Mutating a nanobody against archaeal ribose 5-phosphate isomerase A

The surface this nanobody covered on archaeal ribose 5-phosphate isomerase A took in the end of an N-terminal helix, the loop after it, the tip of another helix and several neighbouring strands and loops. It mixed aromatic and aliphatic side chains with acidic residues and lysines.

Target sequence: MDQDLMKRIVSKEALNYIEENIVLGMGSGTTVEIFIEEMWKKGFKKLEIVPSSKKTEELLIKKGFRITELDDKCDIYIDGADAVNRDLQMIKGGGGALTREKILAYNSKKRIIIVDETKMRKNFQGLFLPIEILIFSYRATIKRIEDIGLKGKIRGGEKTFITDNGNYIFDLFIDERYPIEDMVMKIKMIPGVIETGFFKDLADLILVGKSDGNVEKISKIS

Starting nanobody: QVQLQESGGGLVQTGGSLRLSCKASGRTFSIFRMAWSRQAPGKQREFVASILFEIDYTYYSGSVKGRFTVSRDNAKETVYLQMNDLKPEDSAVYYCAAAEKGTVVASLDDYDYWGRGTQVTVSS

Backbone model:
Amino acid sequence: MDQDLMKRIVSKEALNYIEENIVLGMGSGTTVEIFIEEMWKKGFKKLEIVPSSKKTEELLIKKGFRITELDDKCDIYIDGADAVNRDLQMIKGGGGALTREKILAYNSKKRIIIVDETKMRKNFQGLFLPIEILIFSYRATIKRIEDIGLKGKIRGGEKTFITDNGNYIFDLFIDERYPIEDMVMKIKMIPGVIETGFFKDLADLILVGKSDGNVEKISKIS
Amino acid sequence: QVQLQESGGGLVQTGGSLRLSCKASGRTFSIFRMAWSRQAPGKQREFVASILFEIDYTYYSGSVKGRFTVSRDNAKETVYLQMNDLKPEDSAVYYCAAAEKGTVVASLDDYDYWGRGTQVTVSS
């Protein structure tokens, strides 16, 4: 079973967790885009949706969904991830929406993460941790991050990537010999760092689309 | 297959409290979500509250938020609606509804099972 089919299977399962007339926080990425299509197919009409990115907002508007700003909390947050583990920790920000995604996840009553099985990791060794940084004097900010002892690079190829917030992303190599929580705490203390792509205690349920057609459920209660 | 029985309705004065119960019987193991709705004379049925069993999530309409609480017992066969600070506009027939796993609820019409209702009357 290919990855796109696994994304659709998990997206269909996630429909069981939403209801009309809620404030729904909506993440970004290809799995979320499939979830939006499945919501549209089912005929949801009374959702108030808070998007995590301009791209997600544009797709929702094209599908006829109502967009709102977040005044307090979302009832449900639906998002994907770049990697997840069984401790409900995640790496996010491959699409560059990590800061808005974290704001919505933090301000949601229940957070439901939808991934295919290729995103399951025992640890995050060898992945990159996205870090959103202000453009002002960004090279100094990068040097302070690198003083921790880890290597990274500014995101982009021919053009430097700019987030919806007008910032750069520094992709920092993850080396699990350094405890990731301690590393993130040090990084977040640096002036010019806005947020990191490490999400802890920001998922209540992870739904995993499997190649066998089933959906595995991971929560802290198990 | 699943039958729902509401109870606990009655007459109460403004500012008072009532507790409604909804007991599910039959093949209840597949029930994923239960909800309360209400219908006043001459008005459309409206959503009041719901509970999603797997994630223990509760949702309330704006008109009852902060005054009403939905809950279930440990057996998961009974759902309650605790109604506090009742107002005359809360007077209605209250209905319990349930949906099976696999039923996606986009409107009240999507619920698989409905109870017969219980009358709540709030006097001046």
């Amino acid at each position: 079973m290919d990855q796109d089919l696994m994304k659709r299977i998990v997206s269909k399962e996630a429909l069981n967790y939403i209801e009309e007339n809620i404030v729904l926080g909506m993440g970004s990425g290809t799995t979320v885009e499939i979830f939006i299509e499945e919501m549209w197919k089912k005929g949801f009409k009374k959702l108030e949706i808070v998007p995590s990115s301009k791209k997600t907002e544009e797709l929702l508007i094209k599908k006829g969904f109502r967009i709102t700003e977040l005044d307090d909390k979302c009832d449900i947050y639906i998002d994907g991830a770049d990697a997840v583990n069984r401790d409900l920790q995640m790496i996010k920000g491959g699409g560059g929406a990590l800061t808005r995604e974290k704001i919505l996840a933090y301000n949601s009553k229940k957070r439901i993460i939808i991934v295919d099985e290729t995103k399951m990791r025992k640890n995050f060794q060898g992945l990159f941790l996205p870090i959103e940084i202000l453009i002002f004097s960004y090279r100094a900010t990068i040097k302070r991050i690198e003083d921790i002892g880890l290597k990274g690079k500014i995101r982009g190829g021919e053009k430097t990537f700019i987030t919806d917030n007008g910032n750069y992303i520094f992709d920092l190599f993850i080396d699990e010999r350094y405890p990731i929580e301690d590393m993130v705490m040090k990084i977040k203390m640096i002036p010019g760092v806005i947020e990191t792509g490490f999400f802890k205690d920001l998922a209540d349920l992870i739904l995993v689309g499997k190649s066998d057609g089933n959906v595995e459920k991971i929560s802290k209660i198990s | 297959q699943v039958q729902l029985q509401e109870s606990g309705g009655g007459l109460v004065q403004t500012g008072g409290s009532l507790r409604l119960s909804c007991k599910a019987s039959g093949r209840t193991f597949s029930i994923f979500r239960m909800a309360w709705s209400r219908q006043a004379p001459g008005k459309q049925r409206e959503f009041v509250a719901s509970i999603l069993f797997e994630i223990d999530y509760t949702y309330y309409s704006g008109s009852v938020k902060g005054r009403f609480t939905v809950s279930r017992d440990n057996a998961k066969e009974t759902v309650y609606l605790q109604m506090n600070d009742l107002k005359p506009e809360d007077s209605a027939v209250y209905y319990c509804a349930a949906a099976e796993k696999g039923t996606v609820v986009a409107s009240l019409d999507d619920y698989d099972y409905w109870g017969r209702g219980t009358q709540v009357t709030v006097s001046s």

All structures and outcomes here were computed, and none was confirmed by experiment.

The first mutant was K101G, in CDR3, and as far as predicted binding went, it was detrimental. Binder K101 had sat near target K217, so removing a like charge looked reasonable on paper, but the mutant could not be placed reliably. The contacts did not explain the loss, though glycine may have loosened the loop.

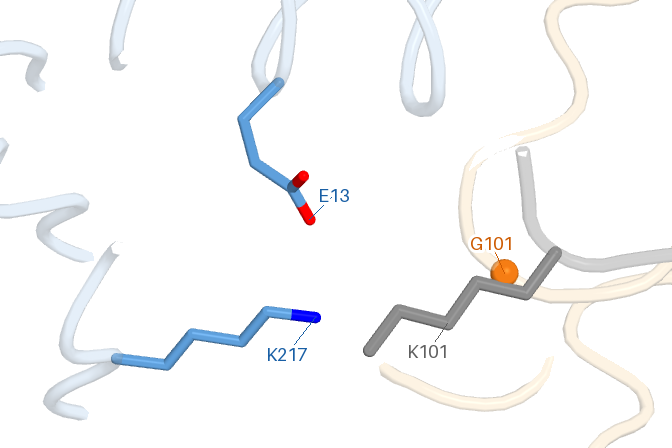
K101G near target E13 and K217, with the old side chain gray, the new one orange and target residues blue. Here and below, any dashes link polar atoms that lie close in one sampled model; the text counts only contacts that most of the models share.

A106F, also in CDR3, basically pushed predicted binding downward. The alanine had rested against target F44, and with phenylalanine there was no dependable binding geometry. Two aromatic rings can pack well together, but this one may have been too bulky or rigid for the space.

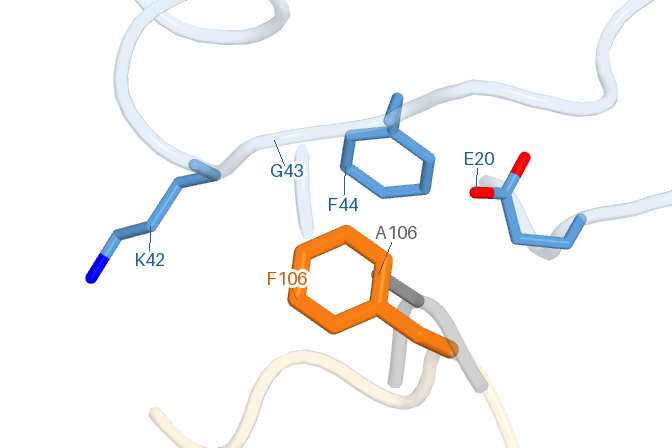
A106F with target E20, K42, G43 and F44.

Against the running best, still the starting design, R33Y in CDR1 was predicted to be worse. The arginine had formed a salt bridge with target E19 and hydrogen bonds to the backbone of target N16 and I18. Tyrosine lacks the charge and the multiple donors, which probably explained why the docking became uncertain.

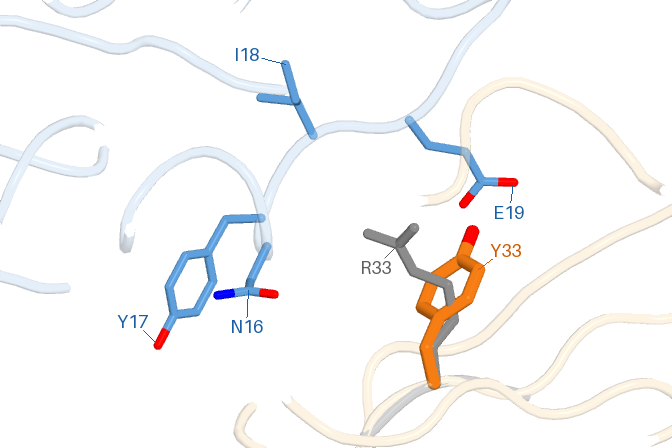
R33Y laid onto the earlier design's pose, with target N16, Y17, I18 and E19.

For modelled binding, the neighbouring mutation F32L was detrimental. The phenylalanine had lain against target N16 and Y17, whereas the leucine mutant had no well-defined position. A flat ring may have covered this helix end better than a smaller, branched side chain could.

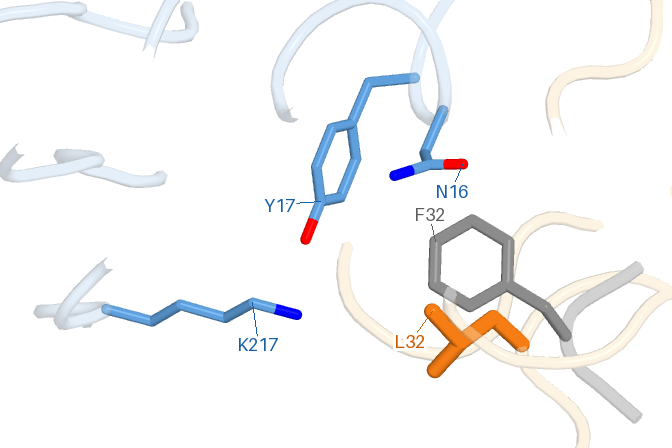
F32L with target N16, Y17 and K217.

L52Y, in CDR2, moved expected binding down. Leucine had also touched target Y17, and tyrosine left the complex poorly determined. My guess is that the longer, stiffer side chain crowded a residue already surrounded by the binder.

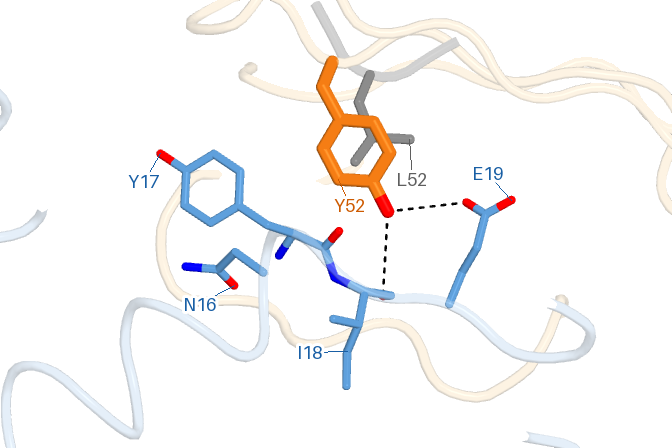
L52Y with target N16, Y17, I18 and E19.

V104W, in CDR3, came out worse than the running best in the prediction. Valine had nestled among target L15, K42 and F44. No trustworthy pose emerged with tryptophan, suggesting that this mostly nonpolar spot had limited room.

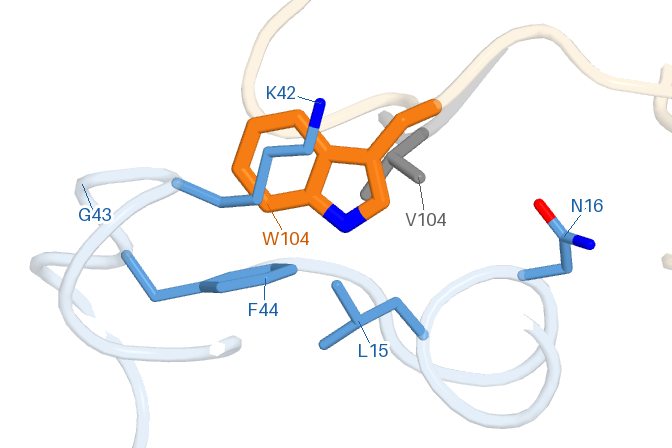
V104W with target L15, N16, K42, G43 and F44.

As for A106Y, its computed effect on binding was detrimental. As with phenylalanine, the alanine's contact with target F44 gave way to an uncertain placement, so adding a hydroxyl did not rescue a ring here.

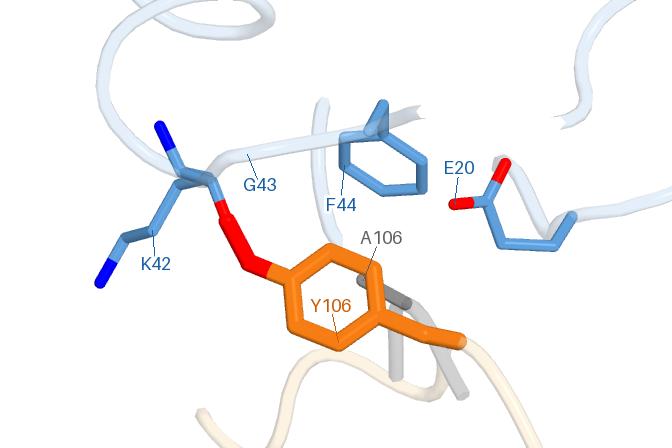
A106Y with target E20, K42, G43 and F44.

F29S, in CDR1, pushed predicted binding upward and was carried forward. Neither phenylalanine nor serine made a consistent contact with the target, so the interface offered no explanation. An indirect effect on the loop carrying binder F32 and R33 was one possibility.

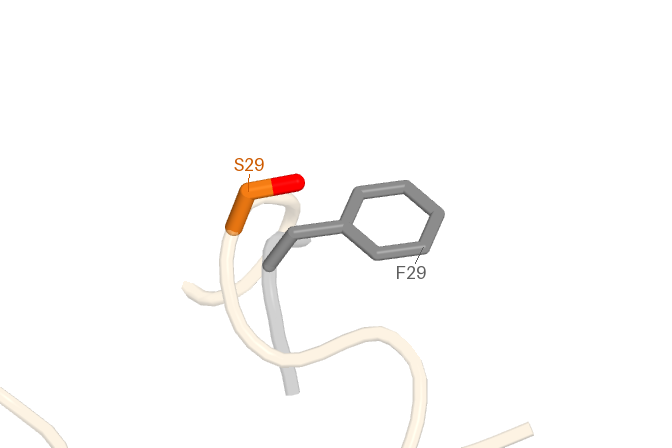
F29S, with no target residue close enough to be drawn.

Compared with the new running best, Y57L in CDR2 was predicted to be better, and it was kept. Tyrosine had hydrogen-bonded to target D75 and lain across D75, I76, K109 and K110, while leucine leaned on target Y17 and K110.

The neighbours shifted too. Binder I55 traded target Y17 for I112, binder Y59 left target N21 and hydrogen-bonded to the backbone of target Y17, and binder K65 gained a salt bridge with target D75. The smaller side chain may have let CDR2 settle in a way that outweighed the lost contacts.

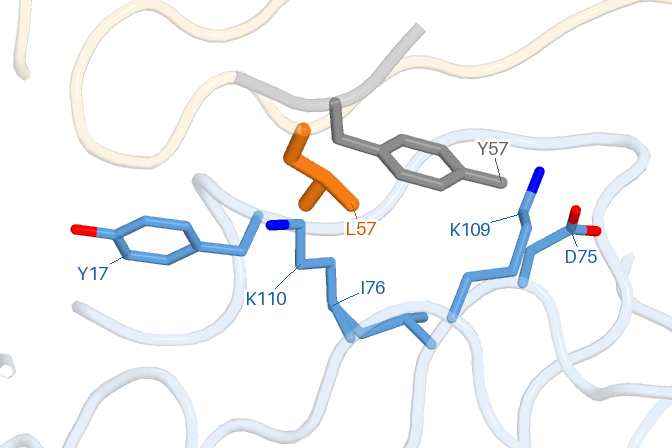
Y57L with target Y17, D75, I76, K109 and K110.

V104W came up again, now on F29S/Y57L, and for predicted binding it was severely detrimental. Valine had still been touching target L15, K42 and F44, and tryptophan again left no credible docking. Seeing this on two backgrounds strengthened the case for a size limit.

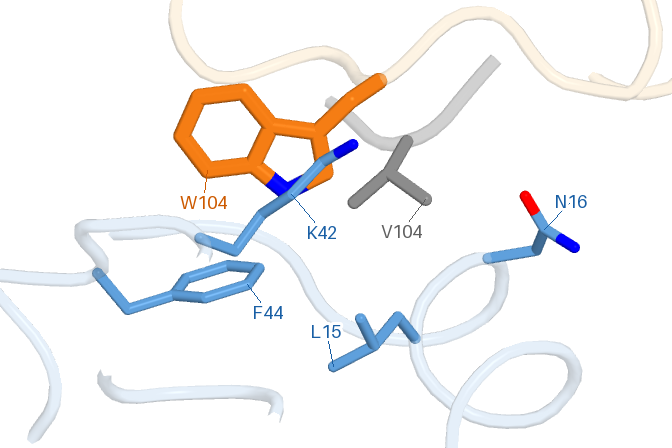
V104W with target L15, N16, K42 and F44.

R33H sent expected binding sharply downward. Arginine had been packing against target E19 as well as making its salt bridge and its bonds to the target backbone, and the histidine mutant could not be positioned with confidence. Being shorter and mostly uncharged at neutral pH, histidine presumably could not cover those jobs any more than tyrosine had.

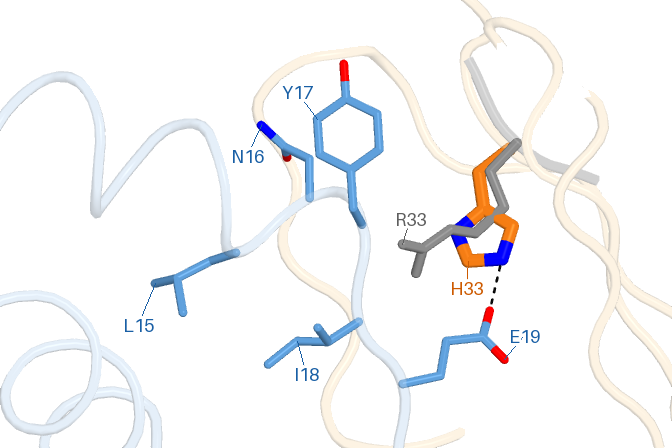
R33H with target L15, N16, Y17, I18 and E19.

Relative to the running best, A106I was modelled as better, and it joined F29S/Y57L. Alanine had by then touched target K42 and F44; isoleucine kept both and also reached target E20 and G43. It apparently filled spare room with a shape that suited the site better than a ring, although the aromatics had been tried on the starting background.

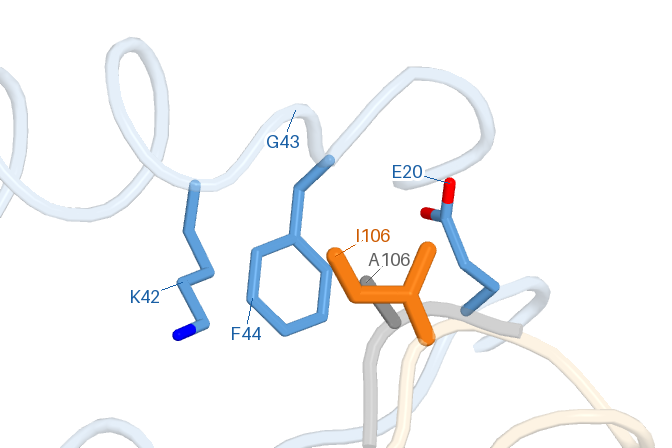
A106I with target E20, K42, G43 and F44.

As far as computed binding went, Y59F in CDR2 was detrimental. The ring still lay against target E19, I22 and D75, but the hydrogen bond to the backbone of target Y17 disappeared with the hydroxyl. Binder L57 swapped target Y17 for I76, while binder E54 and I55 picked up target Y17 and K110, respectively. The new packing seemingly did not repay the lost bond.

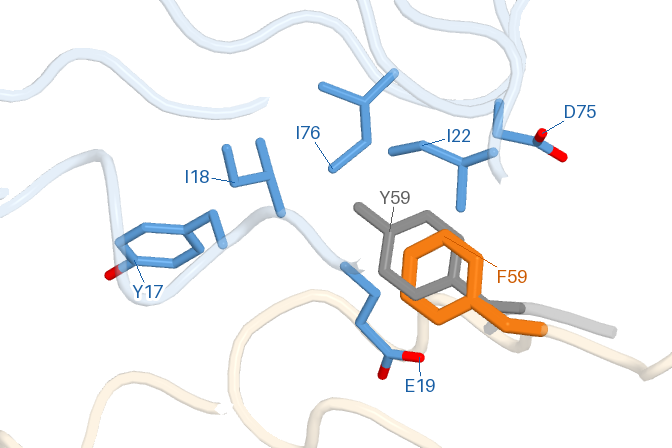
Y59F with target Y17, E19, I22 and D75.

Y59V moved predicted binding up, making F29S/Y57L/Y59V/A106I the running best. Valine also gave up the hydrogen bond, but it withdrew from target E19 and D75 and sat against target N21 and I22. Binder F47, in the framework, gained target N21, and binder E54 and I55 gained target Y17, while packing was lost between binder R33 and target E19 and between binder L57 and target Y17.

So the hydrogen bond was dispensable. My reading is that a ring beside those acidic residues benefited from its hydroxyl, whereas a compact hydrophobe allowed a different, better fit.

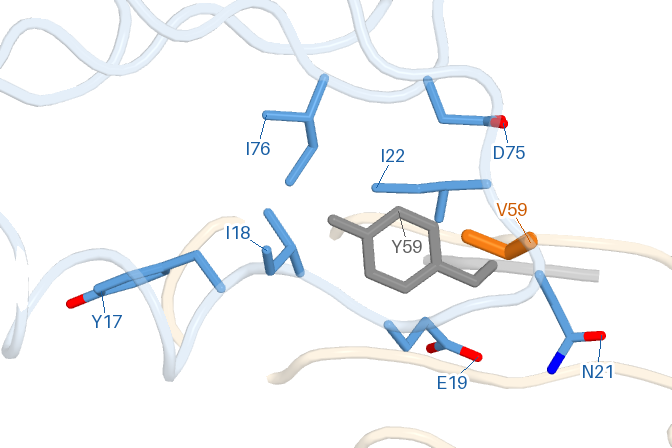
Y59V with target Y17, E19, N21, I22 and D75.

Set against that running best, V59Q was predicted to be far worse. Glutamine kept target I22 but left N21 and reached back to E19 and D75. Binder F47 lost target N21, binder L57 lost target D75, and binder T58 lost a backbone hydrogen bond to target K109, although binder G102 gained one to target N16. A longer, polar side chain probably disturbed the fit that valine had allowed.

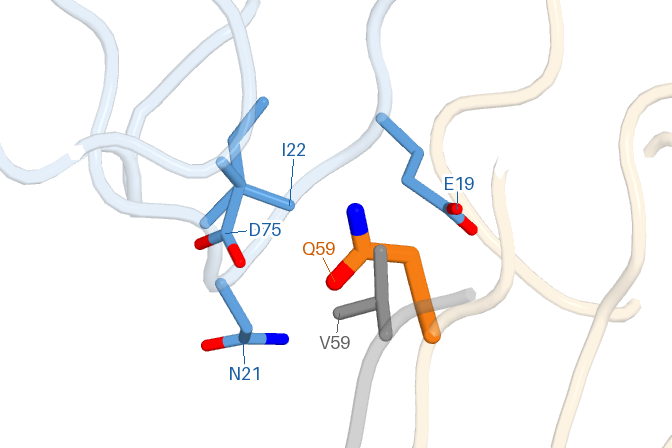
V59Q with target E19, N21, I22 and D75.

In terms of expected binding, L57D was strongly detrimental. In the running best, leucine had contacted target D75, I76, K109 and K110, and with aspartate the model found no convincing arrangement. The lysines might seem to invite an acid, but losing nonpolar packing and putting a negative charge beside target D75 likely cost more.

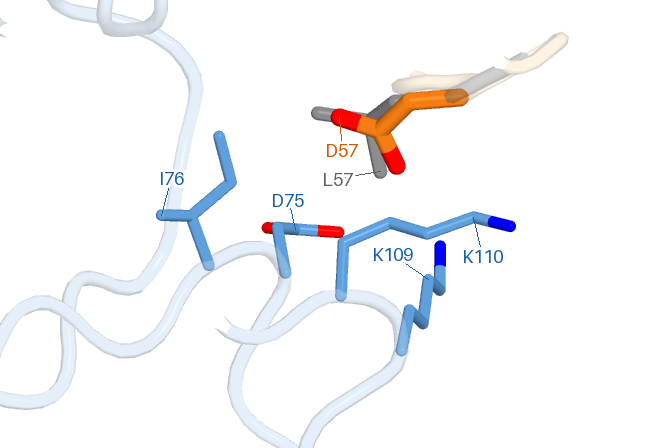
L57D laid onto the earlier design's pose, with target D75, I76, K109 and K110.

The best design overall was F29S/Y57L/Y59V/A106I, which had a confidently modelled interface and was predicted to be far better than the start.

Final nanobody: QVQLQESGGGLVQTGGSLRLSCKASGRTSSIFRMAWSRQAPGKQREFVASILFEIDLTVYSGSVKGRFTVSRDNAKETVYLQMNDLKPEDSAVYYCAAAEKGTVVISLDDYDYWGRGTQVTVSS

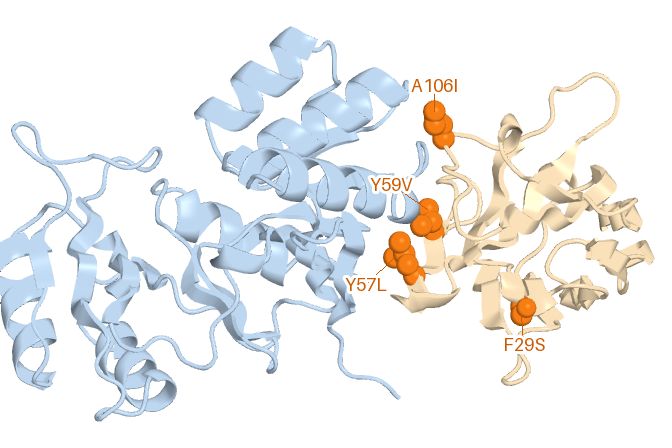
The whole final complex, with the target pale blue, the binder pale orange and side chains that differ from the start as orange spheres.

For this target, the predictions favored an arginine at binder position 33 to engage target E19 and the nearby backbone, with binder F32, L52, E54 and I55 gathered around target Y17. Binder S50 hydrogen-bonded to target E19, binder E54 paired with target K217, and the backbones of binder I55 and T58 bonded to target K110 and K109, though these four positions were never mutated.

Elsewhere they favored modest aliphatic side chains on the binder: leucine at 57 against target I76 and the lysines, valine at 59 against target N21 and I22, and valine at 104 and isoleucine at 106 around target F44. Serine was preferred to phenylalanine at 29 for no visible reason. They argued against replacing R33 or shrinking F32, and against aromatics at 52, 104 or 106, aspartate at 57, glutamine or phenylalanine at 59, and glycine at 101.